The target is a glutaredoxin from Eubacteriaceae, a member of a family of small thiol-disulfide redox proteins. The site covers its Cys-Pro-Phe-Cys motif and the neighboring loops and helices.

Target sequence: MKAENVKLYTWPTCPFCNRAKRLLDELEIPFIDHDIWGKDDEKAALIERTGQTTVPYVFFGDHFIGGCDDLVAMAEAGDIEK

Starting design, a 78-residue helical minibinder: GPSYRDFEELDEGTAFVMAQFDEALDEAERVLSSRIMRRLERRHQAALEAARDDPELILRVNAAFLEGLRELVRRARQ

Predicted complex (target, then binder):
């Protein structure tokens, strides 16, 4: 999967969000981080759109990758193309 | 004002605790099942949401989560 226009929706106090960002940094993949802490309506819209209830929300362009564990699994499988 | 100082201090305290999570999560992932890890993630995020706009409680939630991960890893290694 090509990692273009990568966007994260995160909470700054969530360790799983930091882990996802660290992984992208190690892979040298640039991303935009959207801090959604306290923005309940934004999180509710993400839940409706994706079915996921936890942060981070990871997108490659318009494609929803999942959360931290999904990104890690994808990297371990060699499925991320810079 | 003094509220900006309070935010900066709590942000630094949170950053300090957050820096310790990378090693703790790496270790927990090697020892605990992915099912257990997802359950811990959900419980932790529910606790963060319940803390709302209380920065001291947010720090306590994260510190408690860090200690809980370390304890679970210690027990699993016995």
């Amino acid at each position: 999967m090509k990692a273009e226009n990568v966007k994260l929706y995160t909470w700054p106090t969530c360790p799983f969000c930091n882990r996802a960002k660290r992984l992208l940094d190690e892979l040298e993949i640039p991303f935009i981080d959207h801090d959604i802490w306290g923005k309940d309506d934004e999180k509710a819209a993400l839940i409706e759109r994706t079915g996921q209830t936890t942060v981070p929300y990871v997108f490659f362009g318009d494609h929803f990758i999942g959360g931290c564990d999904d990104l890690v699994a994808m990297a371990e499988a060699g499925d991320i193309e810079k | 004002g003094p509220s900006y100082r309070d935010f900066e201090e709590l942000d630094e305290g949170t950053a300090f605790v957050m820096a310790q999570f990378d090693e703790a999560l790496d270790e927990a992932e090697r020892v605990l099942s992915s099912r257990i890890m997802r359950r811990l993630e959900r419980r932790h995020q529910a606790a963060l949401e319940a803390a709302r706009d209380d920065p001291e409680l947010i720090l306590r939630v994260n510190a408690a989560f860090l200690e809980g991960l370390r304890e679970l890893v210690r027990r699993a290694r016995q």

All structures and binding outcomes here are computational predictions, untested by experiment. Each variant is compared with the parent sequence, meaning the best design up to that point, and every change is in the binder.

The predicted effect of E29N with F65M on binding is neutral. In the binder's first helix, Asn29 gives up the salt bridge to target Arg19. In the third, Met65 keeps target Phe16 but loses Pro15. Both lost contacts appear dispensable in this pairing.

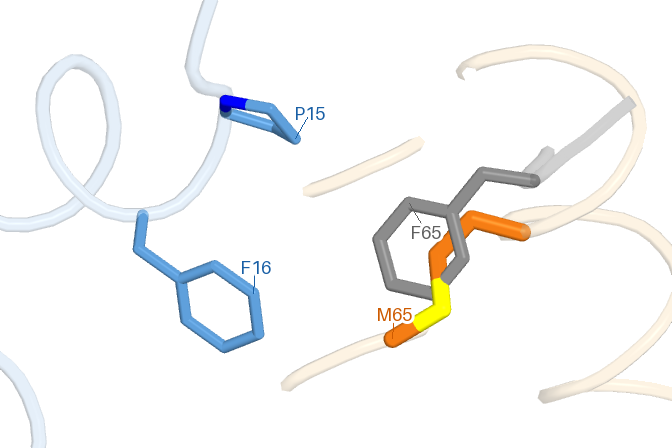
F65M near target Pro15 and Phe16, with the old side chain in gray, the new one in orange and target residues in blue. Here and below, any dashes link polar atoms that lie close in one sampled model; only those that persist from model to model count as bonds in the text.

When D26N and Q45E are applied, contact with the target should weaken greatly. Binder Asn26 offers target Arg19 a hydrogen bond in place of a salt bridge. In the second helix, Glu45 keeps the hydrogen bond to target Val55's backbone and gains a salt bridge to Lys43. Lost charge pairing or the cost of partly burying a carboxylate could be responsible.

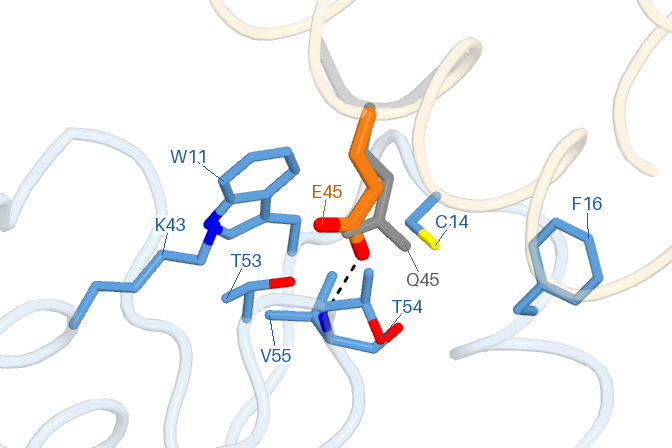
Q45E among target Trp11, Lys43, Thr54 and Val55.

With D22S and I58F installed, the design is expected to be a far inferior binder. Binder Ser22 still touches target Arg22 but cannot form a salt bridge. Phe58, in the third helix, meets target Trp37 instead of Thr13, and binder Asn62 loses its hydrogen bond to Thr13's backbone. The larger ring may disturb the fit around that loop.

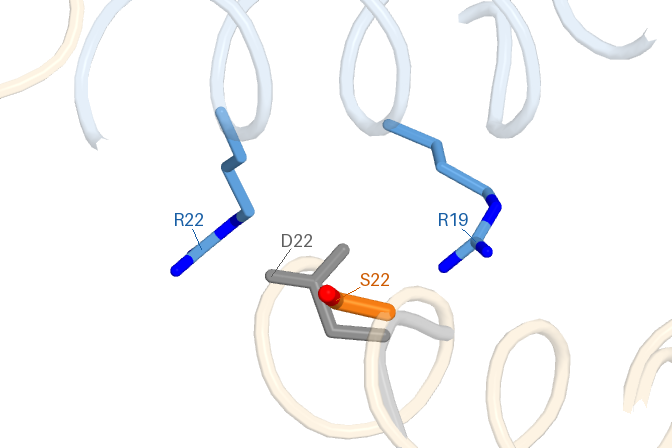
D22S beside target Arg19 and Arg22.

Predicted binding after M37V and R52E is much weaker. Binder Met37 only grazes target Phe16, and valine has no lasting contact. The binder's loop residue Arg52 brushes target Trp37 and Asp40, so glutamate may be unwelcome near that acid. Such light contacts do not explain the size of the drop.

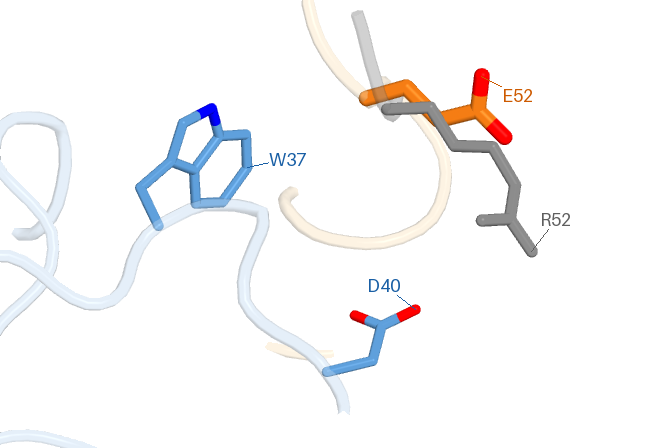
R52E near target Trp37 and Asp40.

The F21N, E49L variant's computed affinity is roughly maintained. Binder Asn21 rests against target Pro15 as phenylalanine does. Leu49 trades the salt bridge with target Lys43 for nonpolar contact with Trp37 and keeps Trp11, perhaps an even exchange.

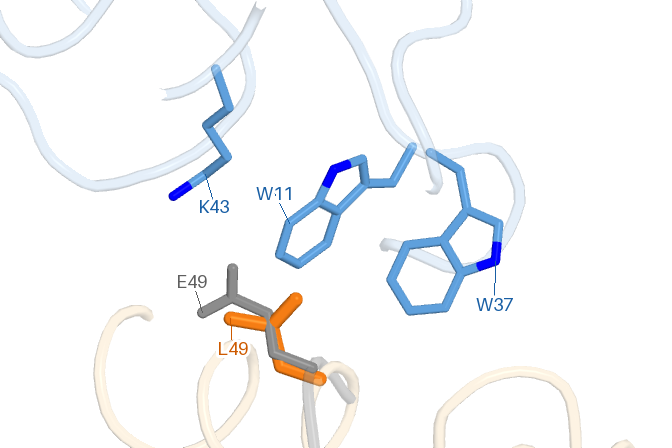
E49L with target Trp11, Trp37 and Lys43.

Relative to the parent sequence, F21Y with E29D makes the modelled interaction weaker. Binder Tyr21 still meets target Pro15, and Asp29 still pairs with target Arg19. The added hydroxyl or the shorter acid may fit less well, but the unchanged contacts leave the cause open.

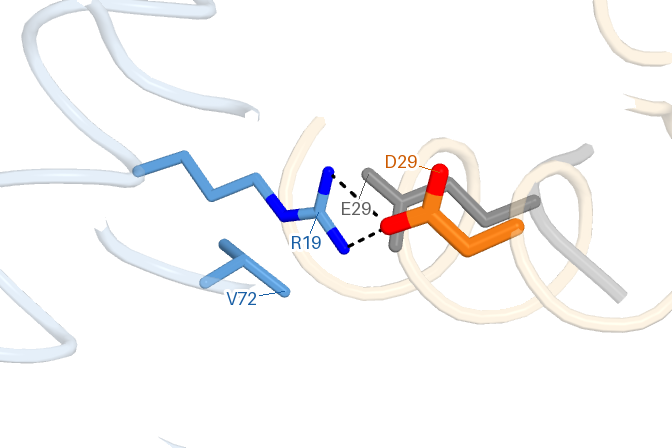
E29D near target Arg19 and Val72.

The predicted effect of R42W with N62R is detrimental. Binder Trp42 lies more fully against target Thr54 than arginine does. Arg62 only skims target Thr13, losing the hydrogen bond that the compact asparagine makes to its backbone, and that loss may outweigh the added packing.

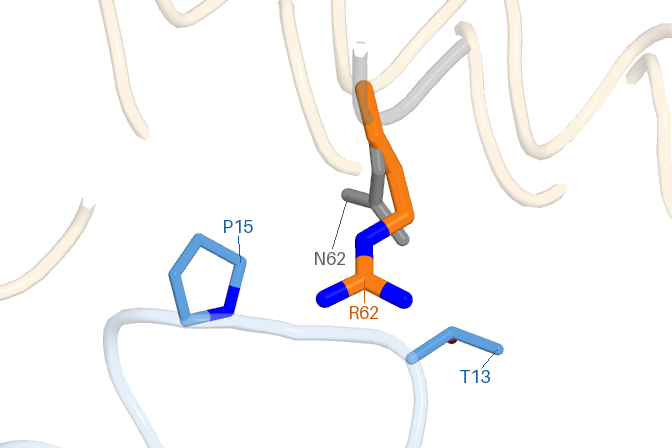
N62R beside target Thr13 and Pro15.

When M18S and L48A are applied, binding should weaken sharply. Binder Met18 spans target Thr13, Cys14, Pro15 and Asn18, while serine holds none of them. Binder Leu48 sits against target Trp11 and Trp37, which alanine scarcely reaches. Shortening both side chains probably leaves gaps in the nonpolar center of the interface.

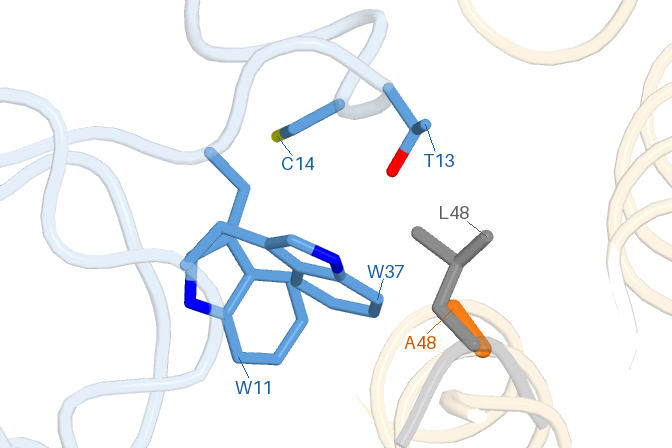
L48A facing target Trp11, Thr13, Cys14 and Trp37.

With E29F and E41A installed, the design is predicted to be a superior binder. Binder Phe29 exchanges the salt bridge to target Arg19 for contact with Phe16, Cys68, Asp69 and Val72. Ala41 keeps target Phe16, loses Thr54 and removes a charge from beside the ring. A more nonpolar setting for Phe16 plausibly helps, though neither change is tested alone. Both are carried forward in the new parent sequence.

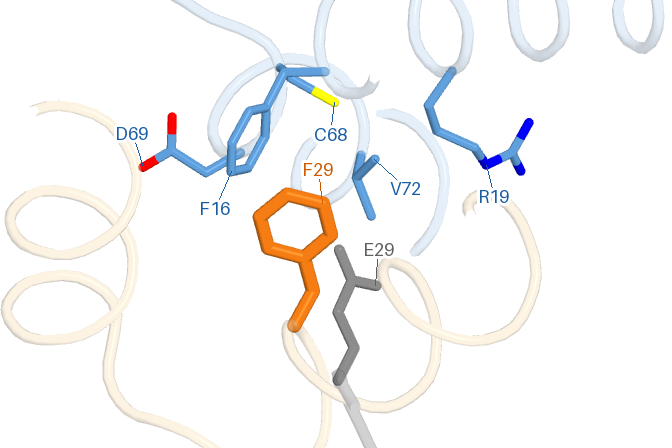
E29F among target Phe16, Arg19, Cys68, Asp69 and Val72.

Binding after F29Q and L48K is expected to be far weaker. The variant has no reliable docked structure, so its contacts are unknown. In the parent sequence, Phe29 covers the patch around target Phe16 and Cys68, and Leu48 touches Trp11 and Cys14. Polar replacements probably suit these surfaces poorly.

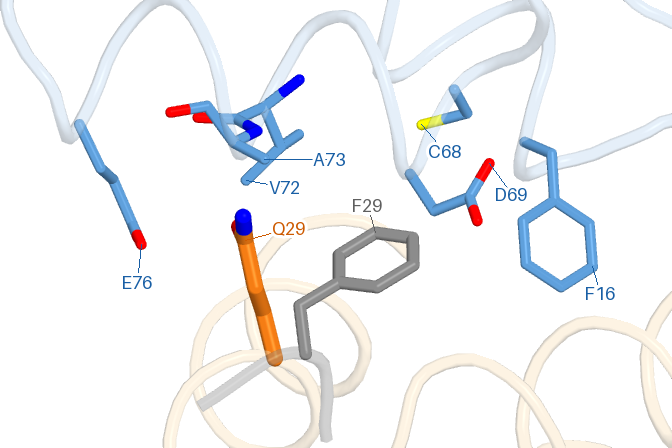
F29Q laid onto the parent's pose, near target Phe16, Cys68, Asp69 and Val72.

The A24P, G68E variant's predicted affinity increases. Neither position, in the first and third helices respectively, holds a target contact before or after. Elsewhere, binder Pro2 gains target Phe31 and binder Tyr4 gains Arg22 and Asp25, while a few contacts fade, including binder Phe7 with target Thr13. Proline may reshape the first helix and reposition the N-terminal loop, but any effect is indirect. Both changes join the parent sequence.

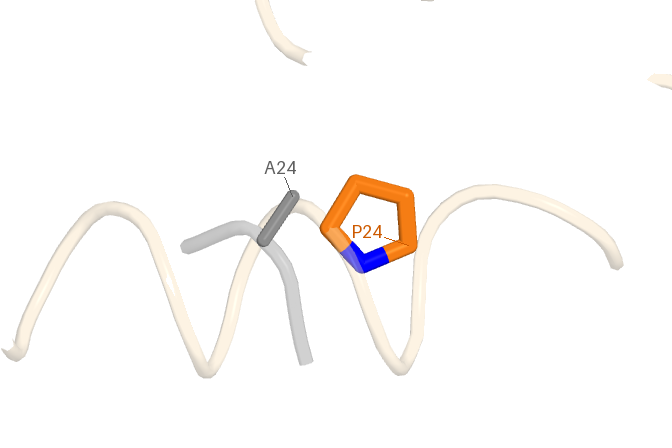
A24P, with no target residue close enough to be drawn.

Relative to the parent sequence, D53E with I58Y makes the predicted interaction much weaker, and the binder cannot be placed with confidence. The parent's Asp53 is a loop residue at the fringe of target Trp37, and its Ile58 rests on Thr13. Both variants with an aromatic at 58 fare badly, suggesting limited room, though each carries another change.

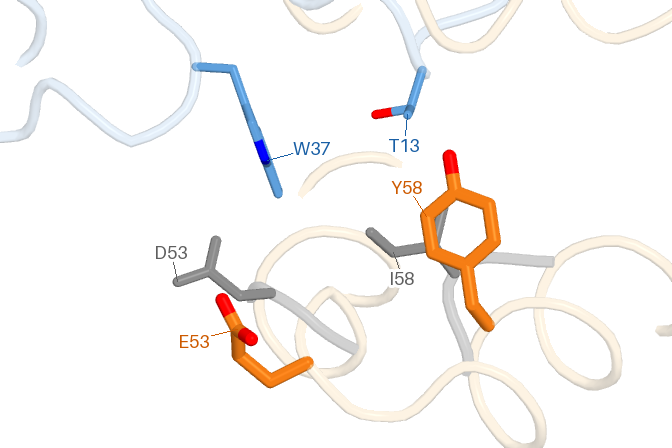
I58Y and D53E laid onto the parent's pose, near target Thr13 and Trp37.

The computed effect of R42A with N62L is strongly detrimental, leaving the binding mode uncertain. Alanine removes most of the binder side chain that lies against target Thr54. Leucine is close to asparagine in size but cannot hydrogen bond to target Thr13's backbone. As with N62R, losing that bond is a plausible cause.

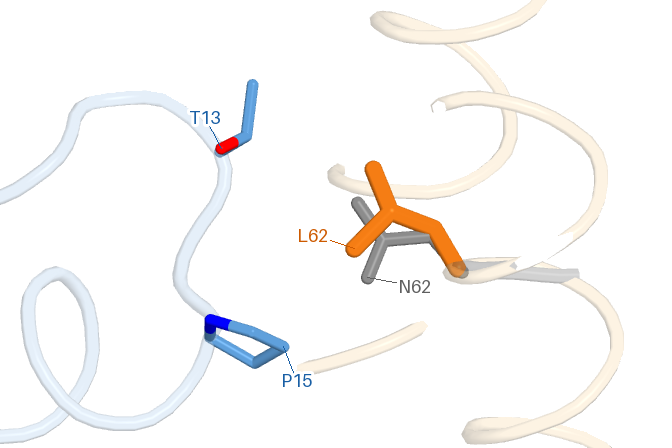
N62L laid onto the parent's pose, beside target Thr13 and Pro15.

When F7W and M18L are applied, contact with the target should persist about unchanged. In the binder's N-terminal loop, Trp7 keeps target Asn18. Leu18 loses target Cys14 but, unlike the earlier serine, retains Thr13 and Pro15. Similar nonpolar bulk seems sufficient, and the parent sequence stays as it is.

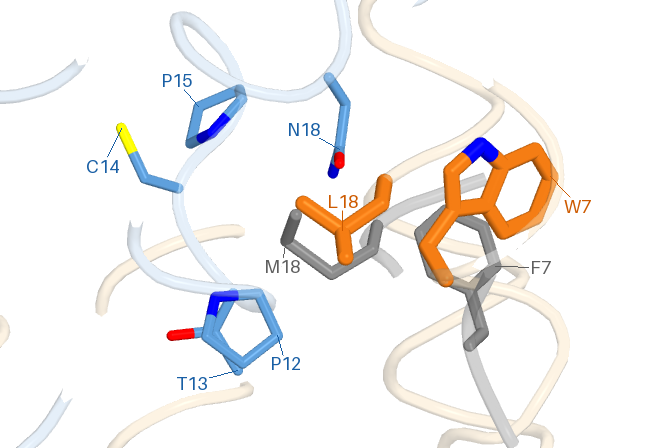
M18L and F7W near target Thr13, Cys14, Pro15 and Asn18.

With S34G and R42K installed, the design is expected to be a roughly equivalent binder. Binder residue 34 only brushes target Asp69 either way. Lys42 preserves the contact with target Thr54, presumably because its long aliphatic stem resembles arginine's.

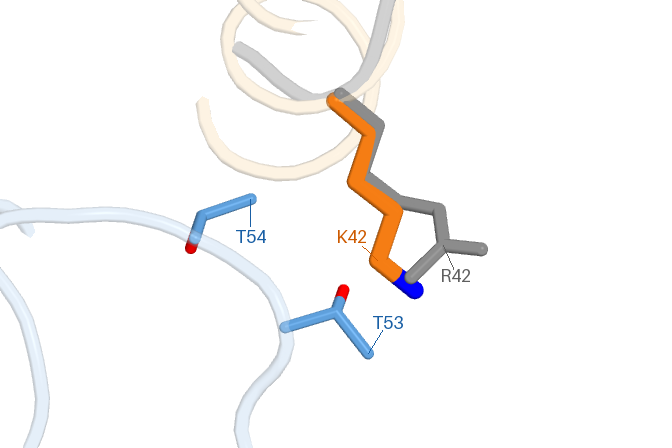
R42K beside target Thr53 and Thr54.

Modelled binding after P2S and F29Y is about the same. Binder Ser2 stays against target Phe31 and adds a hydrogen bond between their backbones. Tyr29 shifts from target Phe16 and Arg19 toward Val72 while keeping Cys68 and Asp69. This patch appears to accept either ring, and neither change is kept.

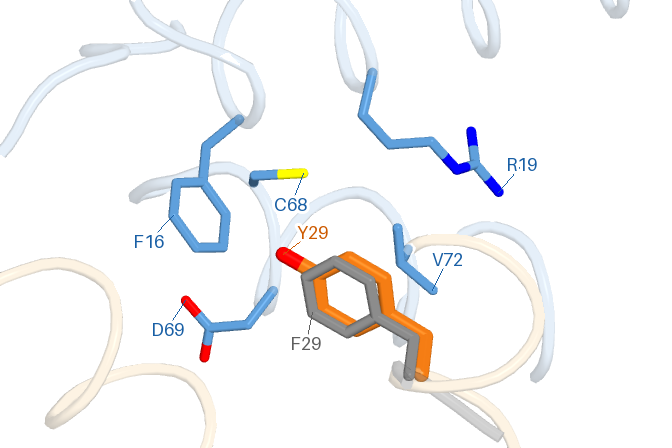
F29Y among target Phe16, Arg19, Cys68, Asp69 and Val72.

The L25N, F29L variant's predicted affinity decreases steeply, and no dependable pose emerges. The parent's Leu25 lies across target Pro15, Phe16 and Arg19, with Phe29 one helical turn away. Making one polar and the other smaller probably uncovers the surface they share.

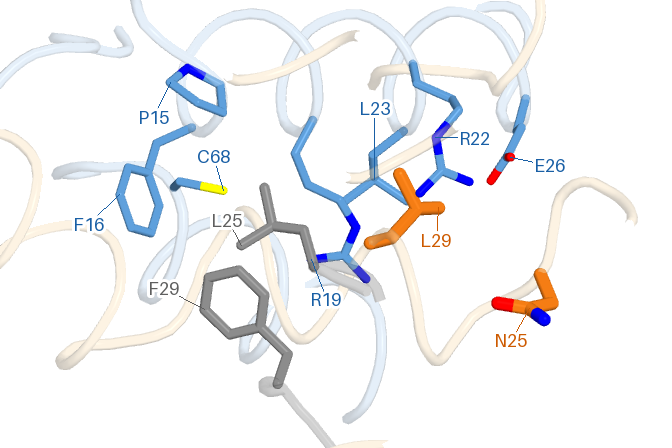
F29L and L25N laid onto the parent's pose, near target Pro15, Phe16, Arg19 and Cys68.

Relative to the parent sequence, Y4L with F65R makes the computed interaction far weaker, with the binder's placement unresolved. The parent's Tyr4 lies along target Lys21, Arg22 and Asp25, a stretch that leucine may cover less well. Arg65 would bring a charge to target Pro15 and Phe16, where nonpolar methionine is tolerated. Either change could account for the loss.

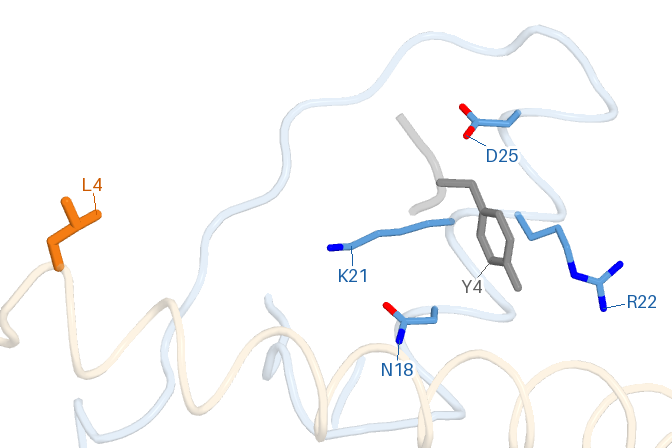
Y4L laid onto the parent's pose, near target Lys21, Arg22 and Asp25.

The predicted effect of G1S with L48K is severely detrimental, again without a trustworthy pose. Binder Gly1 has no lasting target contact, whereas Leu48 sits against target Trp11 and Thr13. Both variants containing L48K lose their pose, which points toward the cost of burying a charged lysine here.

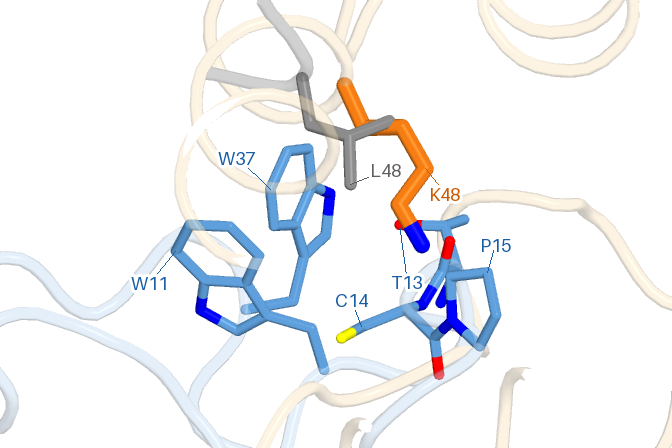
L48K laid onto the parent's pose, facing target Trp11, Thr13 and Trp37.

The best design overall carries A24P, E29F, E41A and G68E. It is predicted to bind far better than the starting design, through a confidently modelled interface.

Final sequence: GPSYRDFEELDEGTAFVMAQFDEPLDEAFRVLSSRIMRRLARRHQAALEAARDDPELILRVNAAFLEELRELVRRARQ

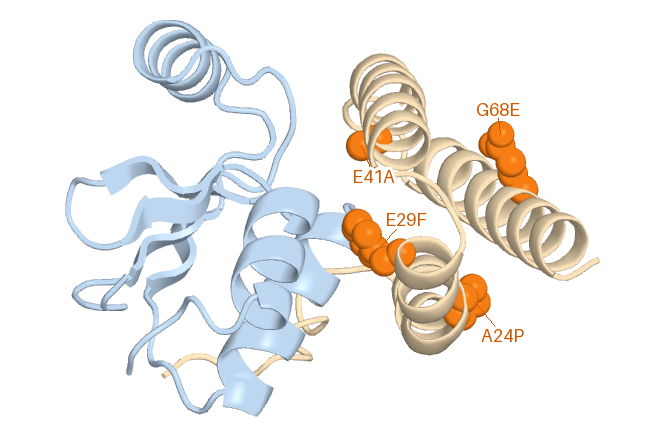
The final complex, with the target in pale blue, the binder in pale orange and side chains that differ from the start as orange spheres.

The predictions favor nonpolar cover over the target's Trp11 and its stretch from Thr13 to Phe16. On the binder, that means methionine or leucine at 18, leucine at 25 and 48, isoleucine at 58, and phenylalanine or methionine at 65. They also favor phenylalanine or tyrosine at 29, reaching target Cys68 and Asp69, together with alanine at 41.

Around this center, the favored designs keep Gln45 and Asn62 for hydrogen bonds to the backbones of target Val55 and Thr13, acids at 22 and 26 near target Arg19 and Arg22, and arginine or lysine at 42 against target Thr54. The N-terminal loop extends the interface through Tyr4, a contact that appears when Pro24 and Glu68 arrive.

Because changes come in pairs, these preferences are inferences. The predictions argue most clearly against lysine at 48. They also discourage shrinking the central side chains or making them polar, placing an aromatic at 58, and giving up the backbone hydrogen bond made by Asn62.